A lysine on one of the target's helices stands out at this site, with nonpolar side chains and a second helix close by. The target is a thioesterase from Alphaproteobacteria, possibly a single domain of it, and the binder is a 69-residue minibinder. Every structure and binding verdict here comes from computation, not experiment.

Target sequence: MPKELKYGPIFLEETIKEDWIDFNGHMNMAYYVLLFDQALTNFLDSLGLGRNYVRASGKSLFALENHVTYQHELKQGEPVCVHFQLLDMDSKFIHYFMRLFHKDAPTTAATMEQISLHVNMENRMPTRFLEKNMTALLKIRDDHEKYDKPREMGRTIAIRRHPKKSSATPQSSES

Starting design: MRLRPVKSMPYIGPNGEPEVLVQFAPDPNDTDDANIYVLFYDPNDPDGLQKALEAAERQREAEQREREQ

Predicted complex (target, then binder):
Amino acid sequence: MPKELKYGPIFLEETIKEDWIDFNGHMNMAYYVLLFDQALTNFLDSLGLGRNYVRASGKSLFALENHVTYQHELKQGEPVCVHFQLLDMDSKFIHYFMRLFHKDAPTTAATMEQISLHVNMENRMPTRFLEKNMTALLKIRDDHEKYDKPREMGRTIAIRRHPKKSSATPQSSES
Amino acid sequence: MRLRPVKSMPYIGPNGEPEVLVQFAPDPNDTDDANIYVLFYDPNDPDGLQKALEAAERQREAEQREREQ
């Protein structure tokens, strides 16, 4: 089954670059977030909510918080893509999930759950999405309900104590 | 100023069916107008793009009447 039918559409394809590699030969965690940010920008651009939106409308989307998981190390030259899924929205917020997928492994390398707030840039106050943007976002939210609900969403950061599985090995020692 | 299609991309509809996401914008000679109107249409409908354009024009007319604050 195509991963786009499971995880949502792809908004970034990349090959891991030498400049992203740290001293241990694996991708630095900051560049995972960079790839997610690039994919988010491409999604927003597809809806007219990206690079030119402030100039067109005087409004912007501000990321407020996220939760990132690092599940698999990445090395120079490895092909990846970022899947995007709109989880929910209301008149001022979007809540979404992105999955960095290693195309050759194949496996999930990292995930980011994020929430953003629509803001009037002049006064820095929350404001309703423009009606045209609301229409497009509502369709996408409803259409994206068919994709898998990510197991990583809604998690809190904690030490997980598993008496029957206390020796379980995570997928990467460097995440 | 008439809207025109300026970009499109494949979109996967709710049942996996193909759709097209299309961006409409004012004439390129209006370089200060960065407004974009996004519509979806069925690529198998021979009138699909025209229907999307008409919907975008309705959004633009409604937007001009409301004068977003």

That lysine, K132, initially touches binder residues N35, I36, Y37, Q59 and E63. The binder's Y11 and F40 lie against target K139 and I140, while its Q23 hydrogen-bonds to the backbone of target D45 and S46.

## Round 1: N29D and Q59E

With N29D and Q59E, predicted binding is much weaker, and the starting design stays. The binder's loop residue N29 has no steady target contact, while Q59, in its first helix, rests against target K132. An acid beside lysine looks attractive, but the variant cannot be placed reliably, and neither substitution can be blamed alone.

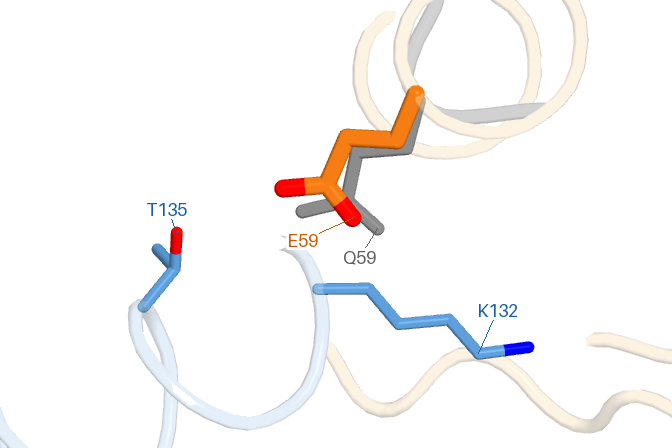
Q59E is overlaid on the earlier pose near K132 and T135, with the old side chain gray, the new one orange and target residues blue. These views use one predicted model apiece and draw its polar contacts as dashes; the text counts only contacts that most of the models share.

## Round 2: I12P

I12P ranks better and is carried forward. In this binder loop, isoleucine only grazes target E4, L5, K146 and Y147, and proline grazes just the last two. Contacts do not explain the gain. Proline restricts backbone rotation, so it may steady the loop beside Y11.

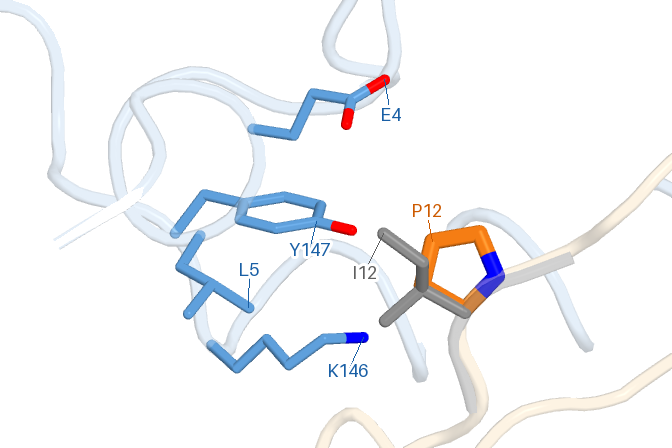
I12P is shown with target E4, L5, K146 and Y147.

## Round 3: A34S and Q59L

Together, A34S and Q59L are predicted to be helpful, and both are kept. Binder position 34 trades packing on target A56 for a backbone hydrogen bond to K132. L59 lies against both E131 and K132, whose hydrocarbon stems plausibly suit leucine.

The pose also shifts. Binder P12 and P14 settle against target P9 and K146, while binder D33 nears the similarly charged target D45. The binder loses Y11's packing on K139, E63's packing on K132 and G13's hydrogen bond to K146. The credit cannot be divided between the substitutions.

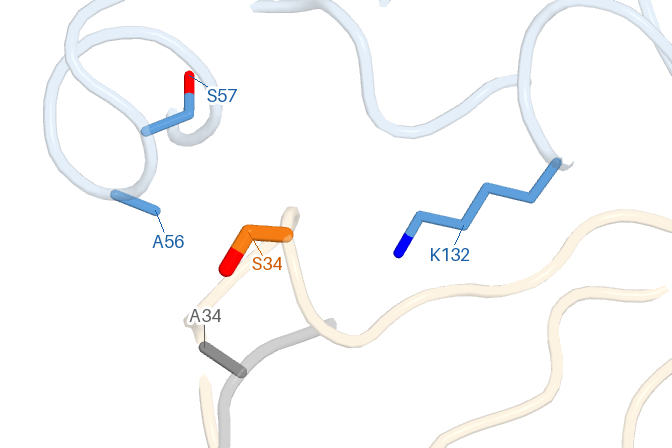
A34S is shown near target A56, S57 and K132, with the old binder overlaid on the new pose.

## Round 4: E19D and Y37F

The pair E19D and Y37F ranks far worse and is dropped. The binder's loop residue E19 forms a salt bridge with target K139, despite the nearby negative charge of D143, but the shorter aspartate makes no steady contact. On the binder's third strand, F37 still rests on K132 as tyrosine does. The lost bridge is the likelier cause, though the missing hydroxyl may contribute.

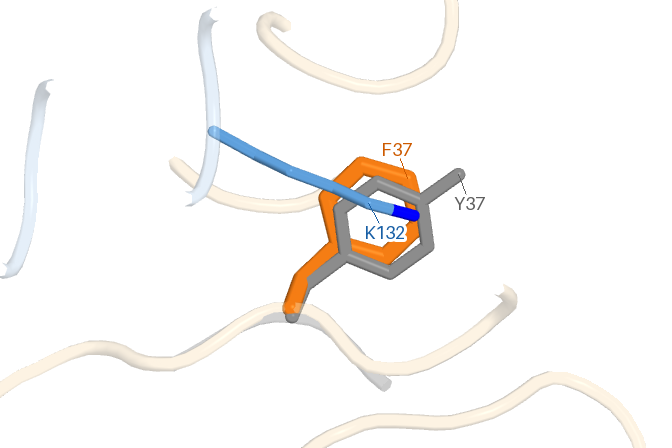
Y37F is shown beside target K132.

## Round 5: L59R

L59R is predicted to bind worse, so leucine stays. Arginine leaves target E131 and K132 to lie against T135, and binder D33 gains a hydrogen bond to the backbone of target Y53. That bond apparently cannot make up for the lost packing, and a positive charge may sit poorly near K132.

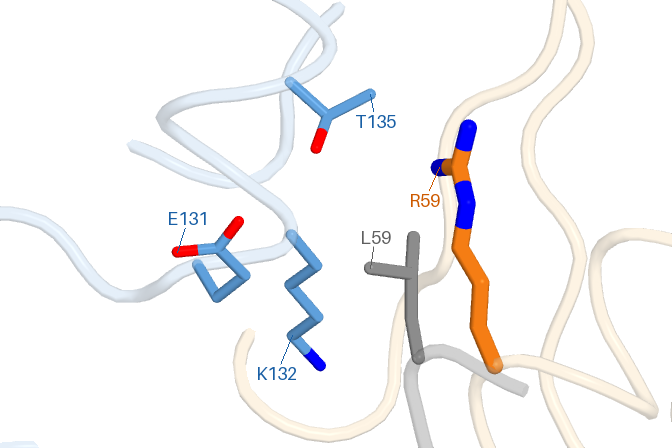
L59R is shown with target E131, K132 and T135.

## Round 6: T31E and F40T

Predicted binding is far weaker with T31E and F40T, and neither is kept. The binder's loop residue T31 only brushes target N52 and R55, whereas F40, on its third strand, covers A136, K139 and I140. No dependable pose emerges. Small, polar threonine probably cannot cover that nonpolar patch, although its effect is not isolated.

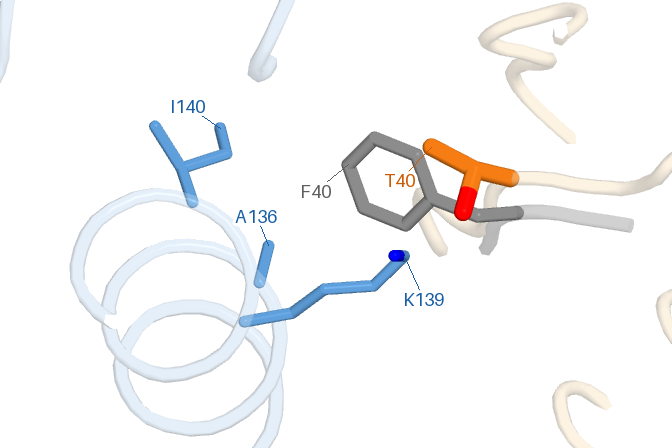
F40T is shown with target A136, K139 and I140.

## Round 7: Y11W, N35F and V38F

Y11W, N35F and V38F together rank far worse and are discarded. Binder Y11 sits on target I140 and hydrogen-bonds to D143, N35 skims K132, and V38 fits against L47 and A136. All three side chains grow, and the variant's placement is uncertain. Crowding is plausible, but its source is unresolved.

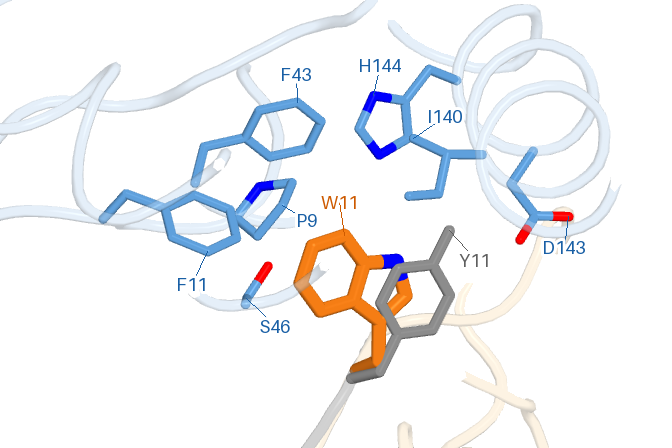
Y11W is overlaid on the earlier pose among target P9, F11, F43, S46, I140, D143 and H144.

## Round 8: G16A and E63K

Combining G16A with E63K is predicted to be very harmful, so both are dropped. The binder's G16 lightly touches target L5, and its E63 lightly touches L130 and K132. The variant has no reliable pose. Lysine may repel K132, or alanine may strain a loop that relies on glycine's flexibility.

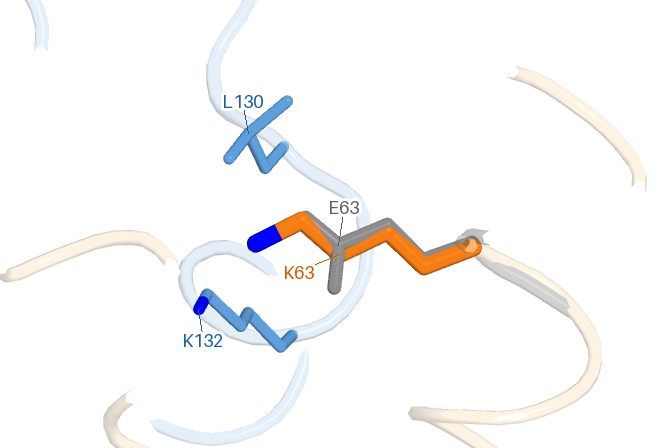
E63K is overlaid on the earlier pose near target L130 and K132.

## Round 9: E63Q

On its own, E63Q ranks worse, and glutamate stays. Glutamine lies more closely against target K132, yet carries no charge. Elsewhere, several changes from round 3 reverse: binder Y11 and G13 recover their contacts, while P12 and P14 lose theirs. The result suggests that negative charge near K132 matters more than closer packing here.

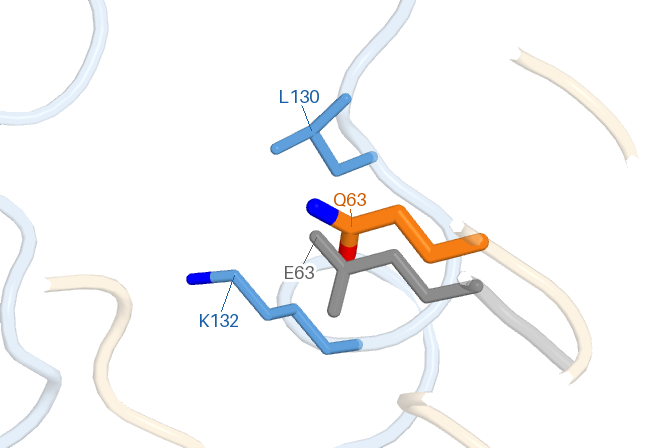
E63Q is shown with target L130 and K132.

## Round 10: Y37A and A62P

The variant with Y37A and A62P is predicted to bind far worse and is set aside. Alanine hardly reaches target K132, where the tyrosine packs, and P62 loses A62's slight contact with E131. New packing of binder S34 on target Y53 and of L59 on T135 does not compensate. Either the missing ring or a proline distorting the binder's helix could be responsible.

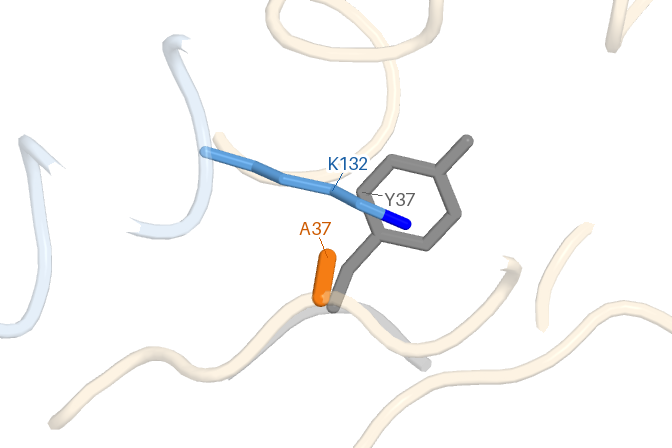
Y37A is shown beside target K132.

## Round 11: E19L, I36K and F40L

With E19L, I36K and F40L, predicted binding is much weaker, and none is retained. No trustworthy pose is found. Chemically, L19 cannot form the salt bridge to target K139, and L40 offers less surface to A136 and I140. K36 adds positive charge where the binder's backbone hydrogen-bonds to K132. Any of these could contribute.

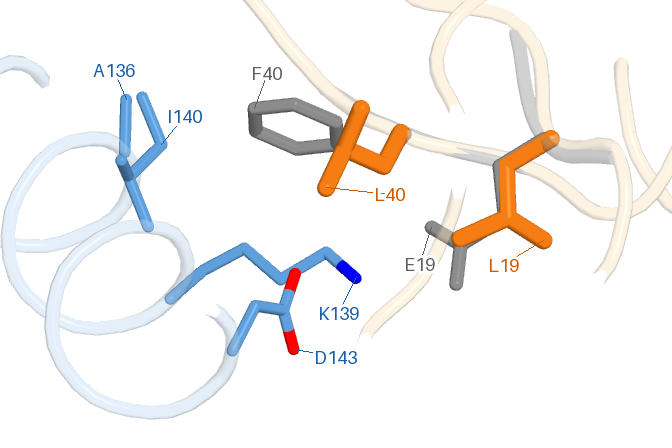
F40L and E19L are overlaid on the earlier pose near target A136, K139, I140 and D143.

## Round 12: D32F

D32F ranks far worse, so aspartate remains. In this binder loop, aspartate just brushes target A56, while phenylalanine lies against N52. Binder P14 loses its packing on K146, and D33 moves away from target D45. These changes hardly explain so large a drop, though the aspartate may help shape its loop.

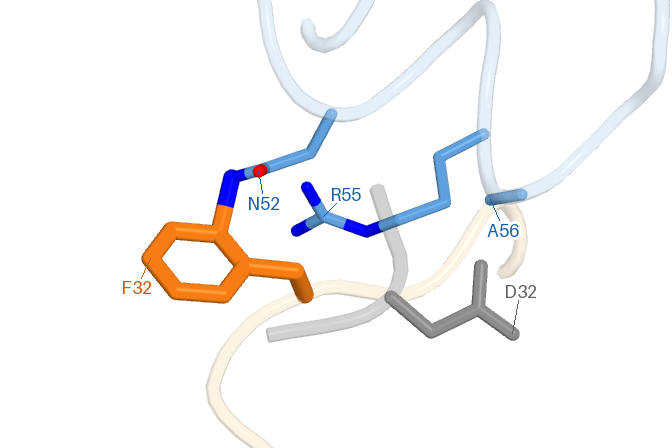
D32F is shown with target N52, R55 and A56.

## Round 13: Y11I

Y11I is predicted to be very harmful, and tyrosine is kept. The binder's tyrosine combines ring packing on target I140 and D143 with a hydrogen bond to D143, whereas the variant has no dependable pose. Isoleucine lacks both ring and hydroxyl, which suggests that nonpolar character alone is insufficient.

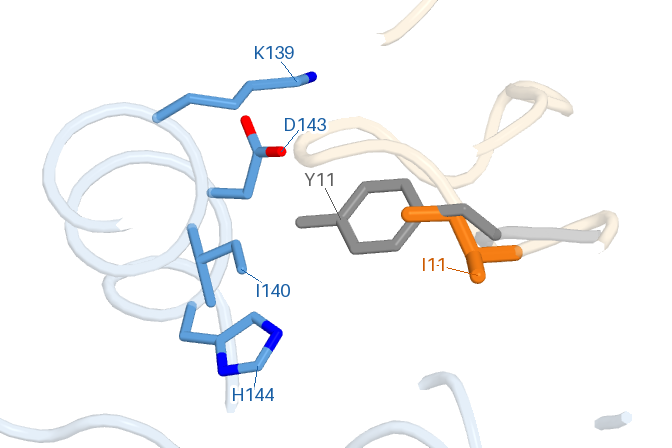
Y11I is overlaid on the earlier pose near target K139, I140, D143 and H144.

## Round 14: G13N, T31Y and S34A

G13N, T31Y and S34A rank better together and form the best design so far. Binder N13 lightly touches target D143 and Y147 as well as L5, while Y31 has no steady contact. Restored A34 packs on A56 and keeps the backbone hydrogen bond to K132, so that bond does not need serine.

Binder Y11 regains target K139, P14 reaches Y147 and D33 moves away from D45, although M9 leaves target F11. No single substitution can take the credit.

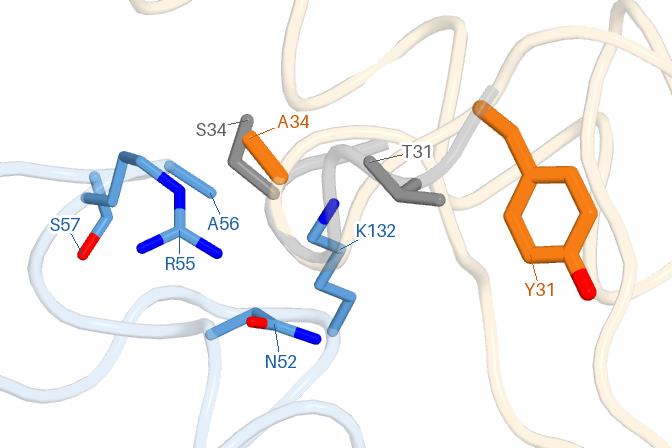
S34A and T31Y are shown with target N52, R55, A56, S57 and K132.

## Round 15: L59T

Predicted binding is weaker with L59T, so leucine stays. By now, binder L59 spans target E131, K132 and T135, whereas threonine only grazes K132. Binder Y11 also loses its packing on K139. Threonine is probably too short and polar for this surface.

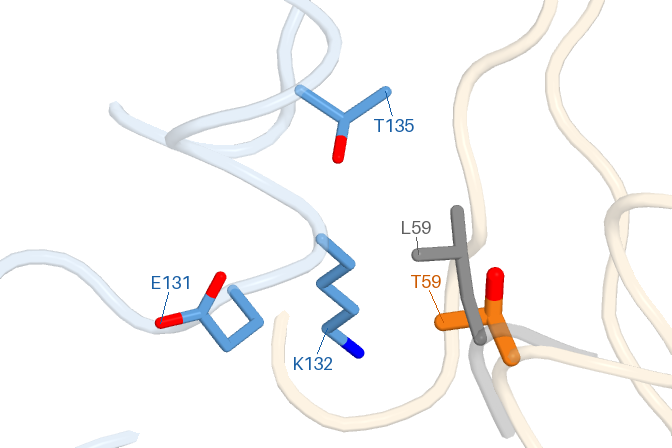
L59T is shown with target E131, K132 and T135.

## What the target asks of a binder

The best design overall comes from round 14. It differs from the start by I12P, G13N, T31Y and Q59L, ranks far better, and has a confidently predicted interface.

Final design: MRLRPVKSMPYPNPNGEPEVLVQFAPDPNDYDDANIYVLFYDPNDPDGLQKALEAAERLREAEQREREQ

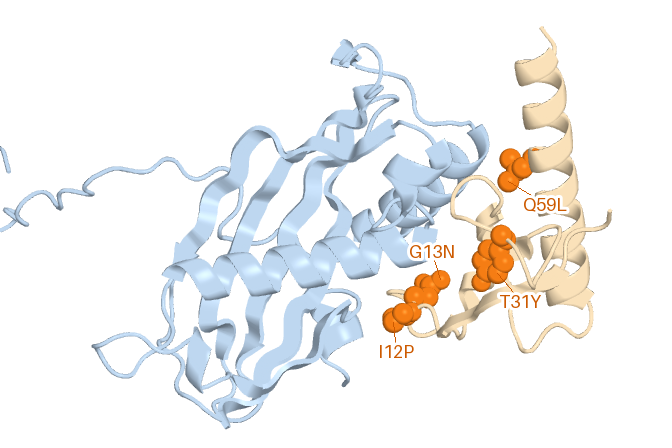
The final complex shows the target in pale blue and the binder in pale orange, with side chains that differ from the start as orange spheres.

The predictions favor surrounding target K132, with backbone hydrogen bonds from binder A34 and I36, a ring at 37, leucine at 59 and a salt-bridging glutamate at 63. Along the target helix running from A136 to D143, they favor tyrosine at binder position 11, supported by proline at 12. F40 covers the nonpolar patch and E19 reaches K139, though both are varied only in combination. Binder V38 against target L47, Q23 bonded to the target backbone, and D32 and D33 beside the target's N52 to A56 stretch complete the site.

The predictions disfavor isoleucine at binder position 11, phenylalanine at 32, arginine or threonine at 59, and removing the charge at 63. With less certainty, they also argue against shortening E19, shrinking Y37 or F40, enlarging V38, or placing proline at helical position 62.